# Tuning a nanobody against an acyl carrier protein

The starting design was a 113-residue nanobody set against helices and an adjoining loop of an acyl carrier protein from *Streptomyces cellostaticus*. Nothing was tested at the bench: all structures and binding effects were computed.

Target: MSVDNVEQPCWDEKFDSVLRQILPELPAVTPEIWDRELRALGLNSVKMVELLLRLETAYGTTLFDDDLDHRHFSTPRTMWDFVARRVNLDAAK

Starting nanobody: DVQLQASGGGSVQAGGSLRLSCVASQNLSIDFILGWYRQVPGSQRERVALIVEDVRFYAGSVEGRFTISRDNAKNSIYLQMNNLKPEDSAVYYCRAGGNASYWGQGTQVTVSS

The two are predicted to dock like this:
């Protein structure tokens, strides 16, 4: 099914795949989804921890253990920004 | 602010058991991410176990040997540590992650061979 108004997501394909493993009913990616609350998309606290652990495996890096709290995971965009910053710091320095 | 106080550390021979306790100054919401971490001097803090609601997650190095639990009526988090090994020696910290992160003071665990 092609959706003419679907834009390229702000995150890479690896992040998208992991996100959909945890939230399999996630709608097609559009700008409206990027800033929707993850809780409204069905991400409870248990799924948040599971998602984080799968992301650590997928990117081969430890995400912020000391900052594993709800503030970092409010929307798909903020979660991707958190992950991308960790991955970029590990790669670019 | 939530204050956390950890206790139960000590010295034990390899193969022994210890139980760590962590008491919060107030009720911890069921959706808080509660956990135990450990740190050896000169290393980064390592995540050992997490509990959120009734679901538990463990580091591979402790799975099958450690059990995290919570008692909401006592505002407490526990870590039962069985079959202890010298590499489990560290300062152990409890943590509660809600809208912000709250950390307990460390409790030393020393396992001798």

Numbering runs sequentially along each chain, without an antibody scheme. The binder's Ile33 (CDR1) and Val52, Val55 and Phe57 (CDR2) covered the target's hydrophobic Val46, Val49 and Leu53. CDR3 hydrogen-bonded along the backbone around target Leu68. Salt bridges joined binder Asp31 to target Arg39, and binder Arg47 to target Glu56.

Each variant was built on, and compared with, the best design so far, called the template.

## 1. Phe57→Ser/Arg95→Gly/Gly98→Arg

This variant's complex was predicted to be far looser than the template's. No reliable placement emerged, but the substitutions removed the ring covering target Val49 and Leu53 and the arginine that bonded to target Leu68.

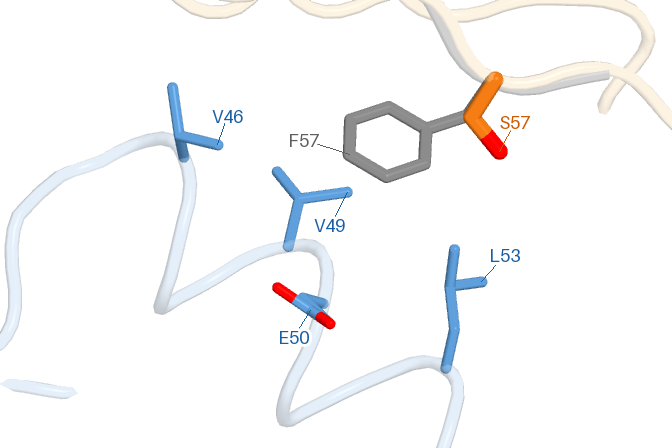
Phe57→Ser laid onto the template's pose, with the old side chain gray, the new one orange and target Val49 and Leu53 among the blue residues. Throughout, dashed lines are the polar contacts of just the one model drawn; the text follows the consensus of the predictions, so the two can differ.

## 2. Asp31→Ser/Asn99→Tyr/Ala100→Glu

On this prediction, these substitutions would weaken binding. Tyr99 gained contact with target Leu68 and His70, but uncharged Ser31 lost the salt bridge to target Arg39, perhaps the greater cost.

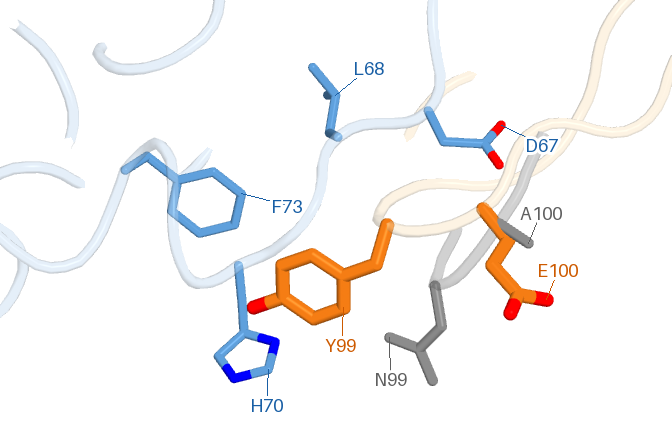
Asn99→Tyr/Ala100→Glu near target Asp67, Leu68 and His70, with the template laid onto the new pose.

## 3. Leu50→Asp/Glu53→Tyr/Phe57→His

After these substitutions, the binder was expected to hold on far more loosely. Its position was uncertain, though aspartate and histidine plausibly brought too much polarity near target Val49.

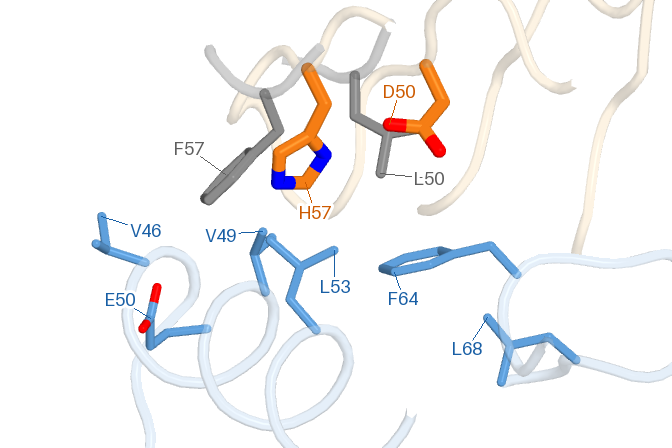
Phe57→His/Leu50→Asp beside target Val49, Leu53 and Phe64.

## 4. Ile33→Asn/Val55→Ala/Gly98→Arg

This change hurt predicted binding. Polar Asn33 gave up isoleucine's hydrophobic contacts with target Val49 and Leu68, and Arg98 lost the backbone hydrogen bond to target His70. Ala55 still reached target Val46.

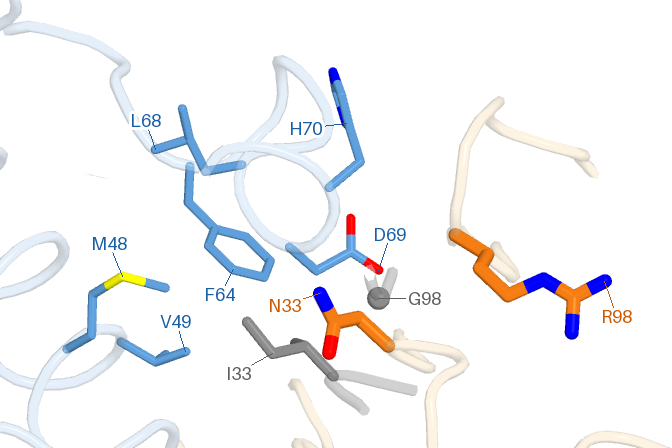
Ile33→Asn/Gly98→Arg near target Val49, Leu68 and His70.

## 5. Ile33→Val/Gly97→Asp/Ser101→Ile

Predicted affinity stayed about level, and the template was kept. Valine preserved the hydrophobic contact with target Val49. Ile101 traded a hydrogen bond to target Asp66 for contact with target Asp67 and Leu68, possibly offsetting losses elsewhere.

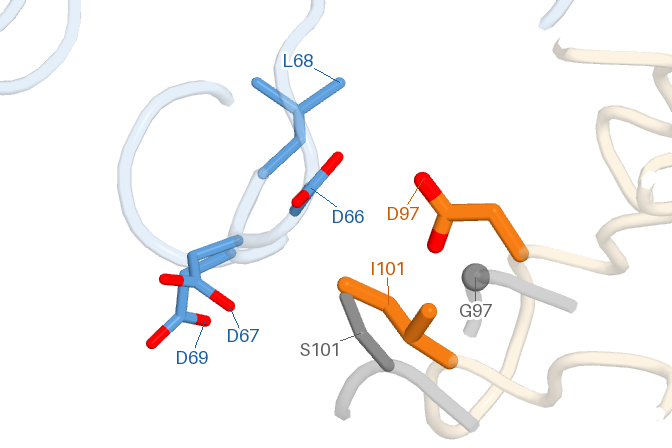
Ser101→Ile/Gly97→Asp along target Asp66 through Asp69.

## 6. Asp31→Gln/Phe57→Lys/Gly98→Leu

The modelled complex was far looser with these substitutions, and its geometry was unresolved. Likely liabilities were the lost charge opposite target Arg39 and a new charge facing hydrophobic target Val49 and Leu53.

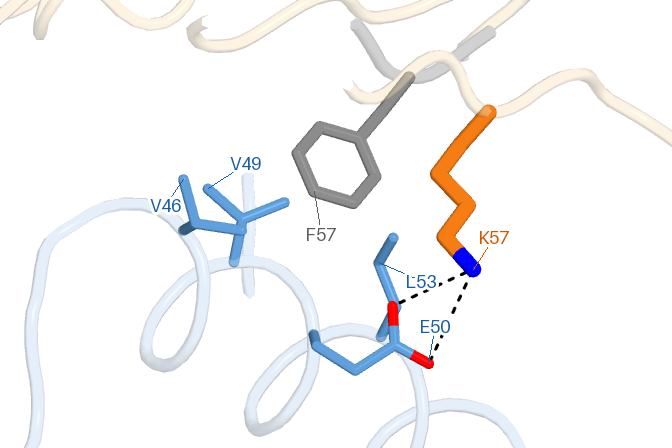
Phe57→Lys beside target Val49, Glu50 and Leu53.

## 7. Arg95→Ser/Gly98→Asp/Ser101→Ile

By this prediction, binding would be about the same, so the template stayed. Ser95 and Asp98 let go of target Leu68 and His70. The binder shifted, with Ile101 meeting target Leu68 and binder Leu50 meeting target Phe64, which may have compensated.

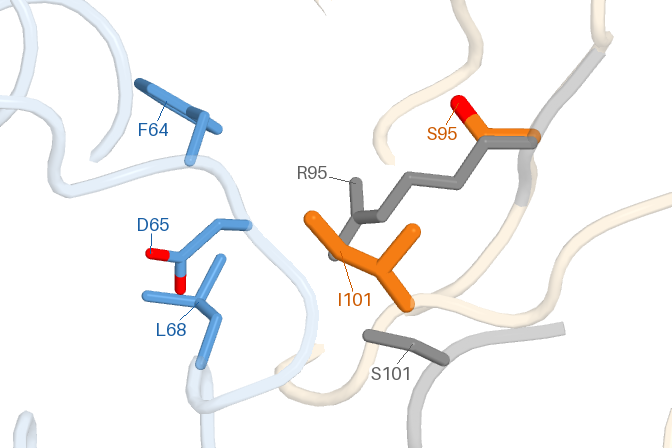
Ser101→Ile/Arg95→Ser near target Phe64, Asp65 and Leu68, with the template laid onto the new pose.

## 8. Asp31→Leu/Val52→Ala/Gly98→Asn

With these substitutions, the binder's predicted grip loosened. Leucine could not keep the salt bridge to target Arg39, the smaller Ala52 lost target Ser45, and Asn98 dropped the hydrogen bond to target His70.

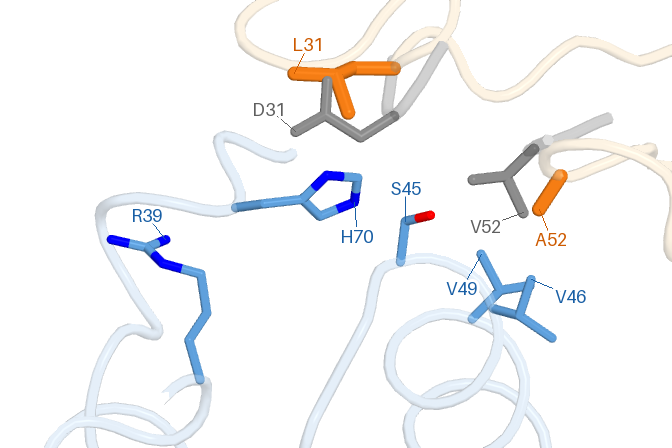
Val52→Ala/Asp31→Leu near target Arg39, Ser45 and Val46.

## 9. Ile33→Met/Arg95→His/Ser101→Tyr

This change harmed computed binding. The shorter His95 lost target Leu68, yet Met33 reached target Phe64 and Tyr101 lay against target Leu68 and His70. The contacts did not clearly explain the decline.

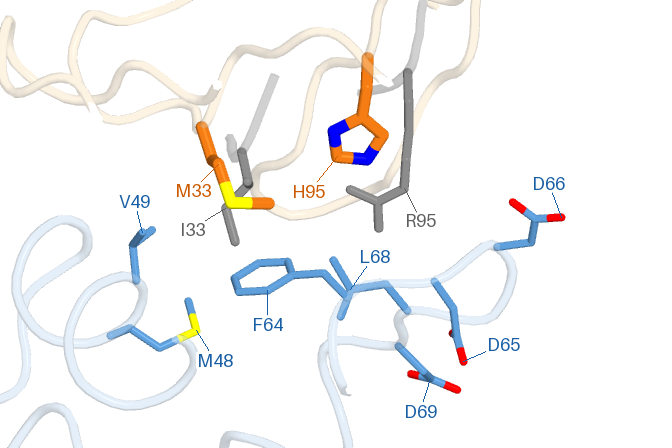
Ile33→Met/Arg95→His near target Val49, Phe64 and Leu68.

## 10. Val52→Tyr/Glu53→Leu/Phe57→Ile

This variant brought a large loss of predicted affinity, without a trustworthy structure. Tyrosine may have crowded target Ser45 and Val46, and isoleucine may have replaced the flat ring poorly.

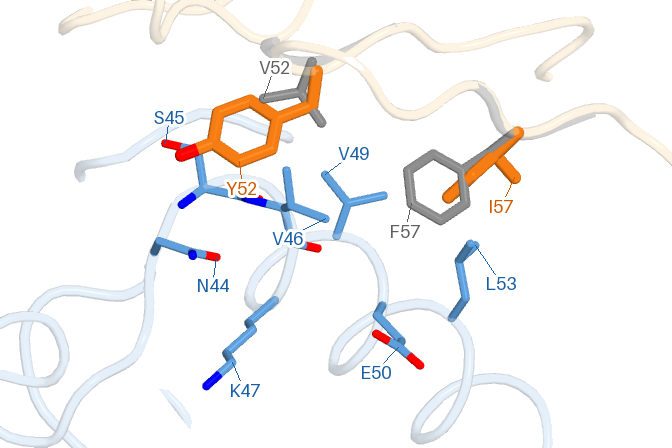
Val52→Tyr/Phe57→Ile laid onto the template's pose, near target Ser45, Val46 and Leu53.

## 11. Ile33→Gly/Val52→Met/Phe57→Pro

The complex was predicted to be far looser, and the binder could not be placed reliably. Glycine and proline replaced side chains that had covered target Val49, and might also have disturbed the binder's backbone.

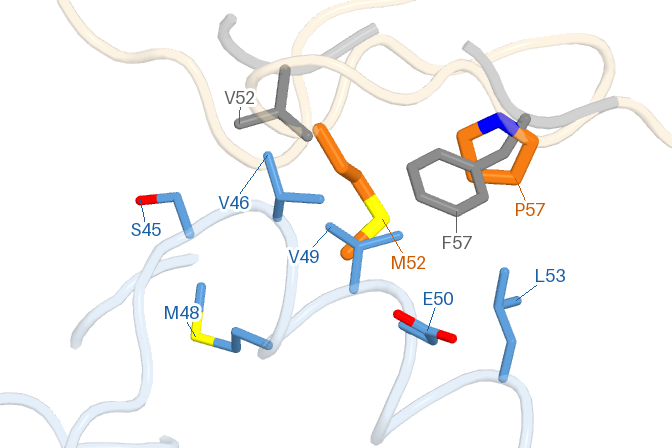
Val52→Met/Phe57→Pro laid onto the template's pose, near target Val46, Val49 and Leu53.

## 12. Asp31→Glu/Glu53→Lys/Ser101→Ala

As modelled, these substitutions would weaken binding. Glu31 kept the charge but lost the bridge to target Arg39, suggesting that length mattered too. Lys53 still met target Val46, while Ala101 lost the hydrogen bond to target Asp66.

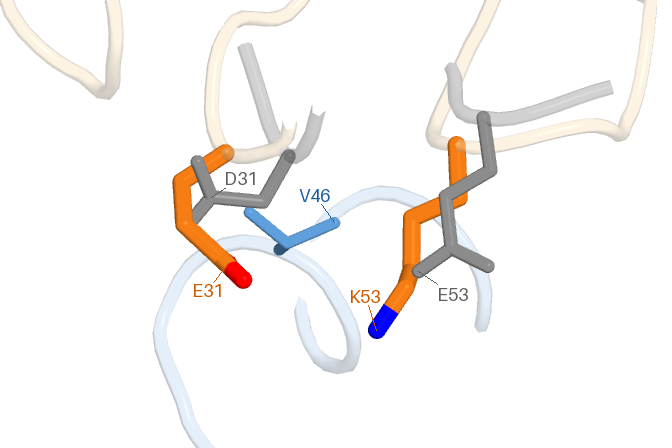
Asp31→Glu/Glu53→Lys near target Val46, with the template laid onto the new pose.

## 13. Phe32→Trp/Glu53→Asp/Gly97→Ile

After these substitutions, the binder was predicted to hold on more tightly, and it became the template. Trp32 rested against target His70, where phenylalanine had made no lasting contact. Ile97 engaged target Phe64, Leu68 and Asp69, plausibly filling space that glycine had left empty. The shorter Asp53 only grazed target Val46.

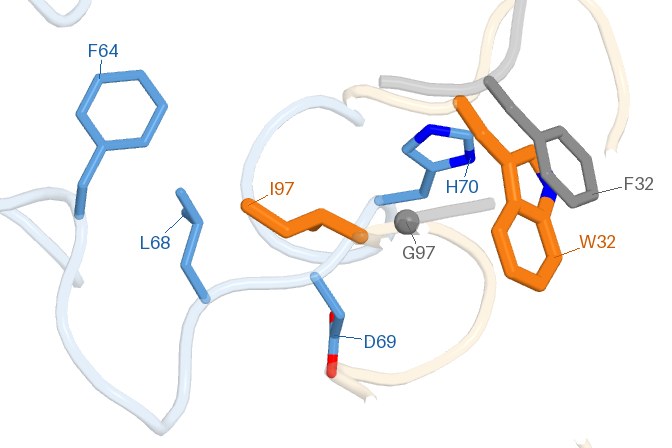
Gly97→Ile/Phe32→Trp beside target Phe64, Leu68 and His70.

## 14. Asp31→Ile/Phe57→Leu/Gly98→Asn

This change badly hurt predicted binding. Leu57 retained target Val49 and Leu53 but lost Glu50, which the template's ring had reached. Ile31 forfeited the salt bridge to target Arg39, a likely contributor.

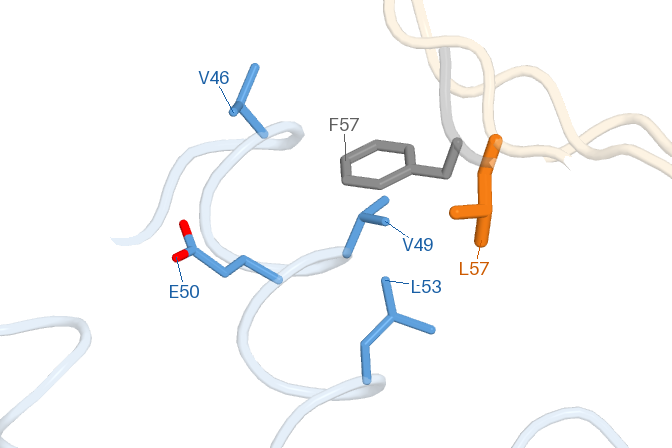
Phe57→Leu beside target Val49, Glu50 and Leu53.

## 15. Trp32→Phe/Ile97→Gly/Asn99→Ser

Predicted affinity fell steeply. Reverting binder positions 32 and 97 erased their contacts around the target loop. Binder Asp31 also lost its salt bridge, suggesting that the bulkier residues had steadied the wider interface.

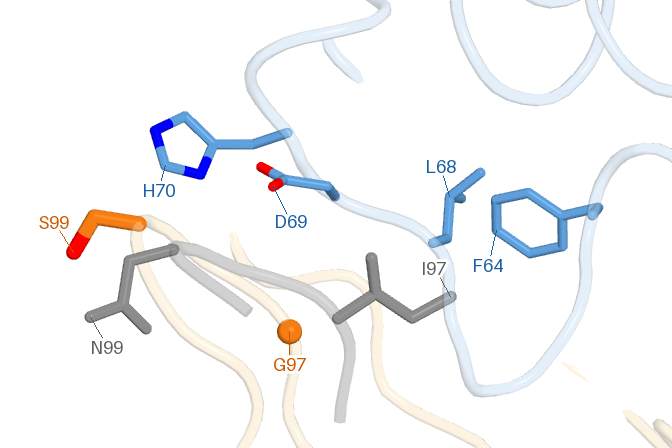
Ile97→Gly/Asn99→Ser near target Phe64, Leu68 and His70.

## 16. Leu50→Tyr/Arg95→Asp/Ser101→Val

The computed complex was far looser than the template's, with no dependable arrangement. Tyr50 may have crowded target Phe64, and target Asp65 and Asp66 may have repelled the binder's new Asp95.

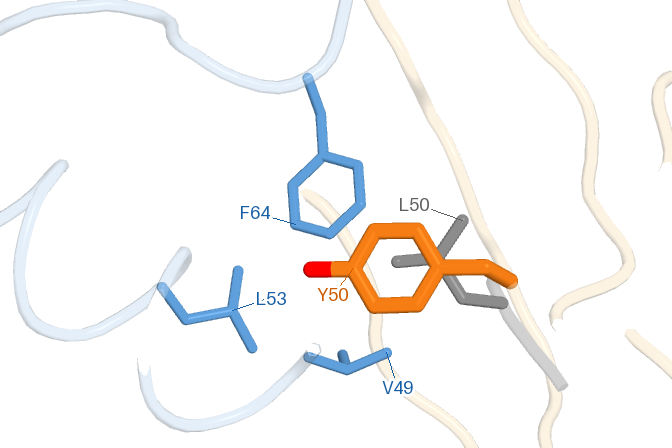
Leu50→Tyr near target Val49, Leu53 and Phe64.

## 17. Arg56→Leu/Gly98→Tyr/Ala100→Gly

On this prediction, binding would be weaker. Binder position 56 stayed off the interface, and Tyr98 kept the backbone bond to target His70. Binder Ile97 lost target Asp69, but the contacts offered little further explanation.

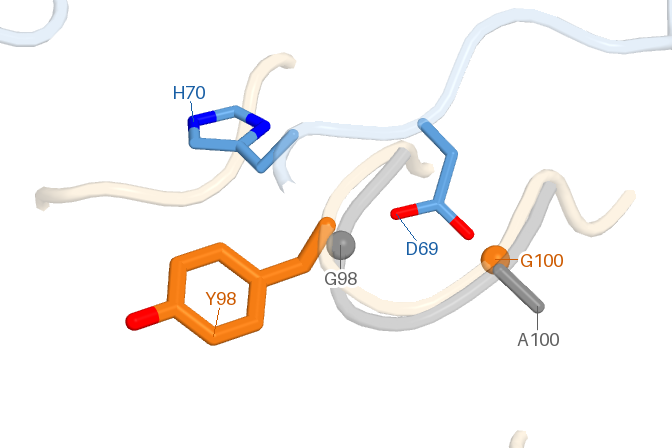
Gly98→Tyr/Ala100→Gly beside target Asp69 and His70.

## 18. Ile33→Asp/Asp53→Glu/Gly98→Arg

After these substitutions, the modelled hold was far looser. Asp33 lost target Val49, probably because a charge suited that hydrophobic surface poorly. Hydrogen bonds to target His70 and the bridge to target Arg39 also vanished, although Glu53 regained target Val46.

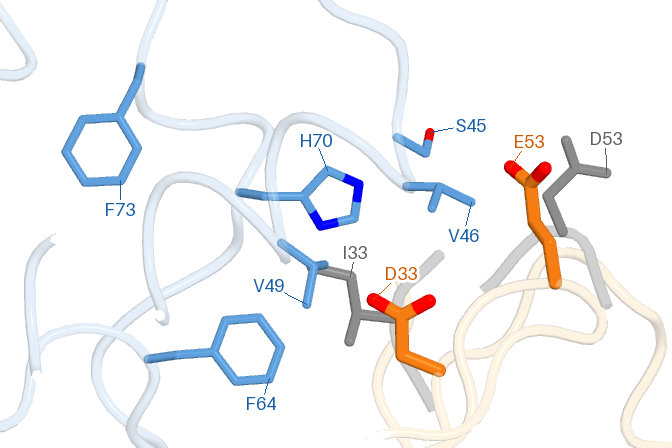
Ile33→Asp/Asp53→Glu near target Val46, Val49 and Phe64.

## 19. Ile30→Met/Ile97→Leu/Ala100→Gly

This change helped predicted binding and was kept. Leu97, branching farther from the backbone than isoleucine, retained target Leu68 and exchanged target Phe64 and Asp69 for Phe73. Binder Arg45 gained a salt bridge to target Asp66. Met30 and Gly100 made little or no contact, though indirect contributions remained possible.

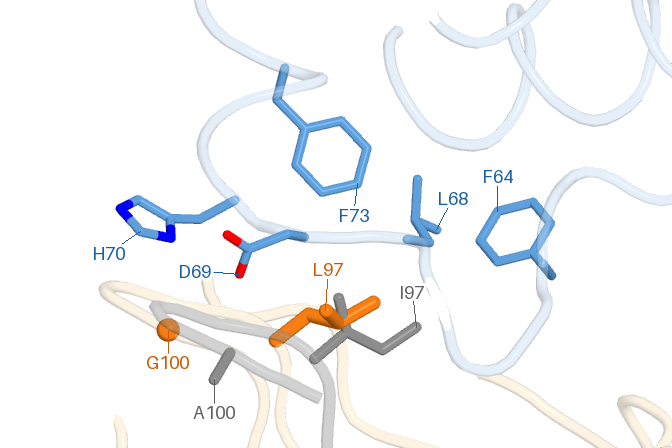
Ile97→Leu/Ala100→Gly near target Leu68, His70 and Phe73.

## The resulting design

Variant 19 was the best overall, with far better predicted binding than the start. It carried Ile30→Met/Phe32→Trp/Glu53→Asp/Gly97→Leu/Ala100→Gly.

Final nanobody: DVQLQASGGGSVQAGGSLRLSCVASQNLSMDWILGWYRQVPGSQRERVALIVDDVRFYAGSVEGRFTISRDNAKNSIYLQMNNLKPEDSAVYYCRALGNGSYWGQGTQVTVSS

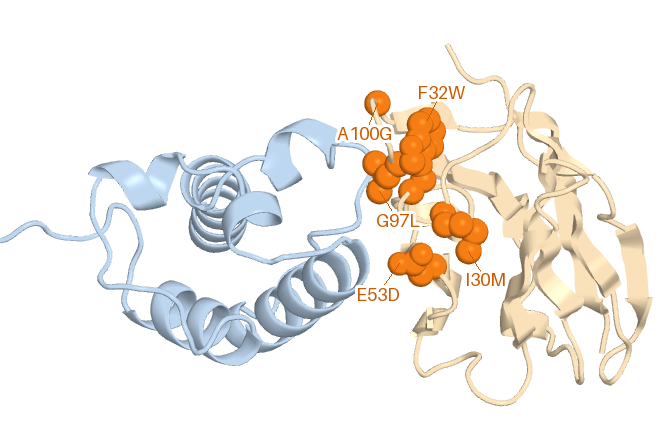
The final complex, with the target pale blue, the binder pale orange and side chains that differ from the start as orange spheres.

## What this target wants

Substitutions always came in groups, so lessons about single positions are inferences. The predictions favored a hydrophobic center: binder Phe57 over target Val49 and Leu53, Val52 against target Val46, isoleucine or valine at 33, and Leu50 against target Phe64. Both improved designs placed a branched hydrophobic residue at 97 against target Leu68, alongside binder Trp32.

Around that center, they favored complementary charges, pairing binder Asp31, Arg45 and Arg47 with target Arg39, Asp66 and Glu56, respectively. Binder Arg95 bonded to the target loop's backbone, although one variant tolerated serine there.

Above all, the predictions argued against replacing binder Phe57 or Asp31: every variant that did so fared worse, even with similar side chains. They also disfavored combinations that put polar residues at binder positions 33 or 50, facing the target's hydrophobic surface.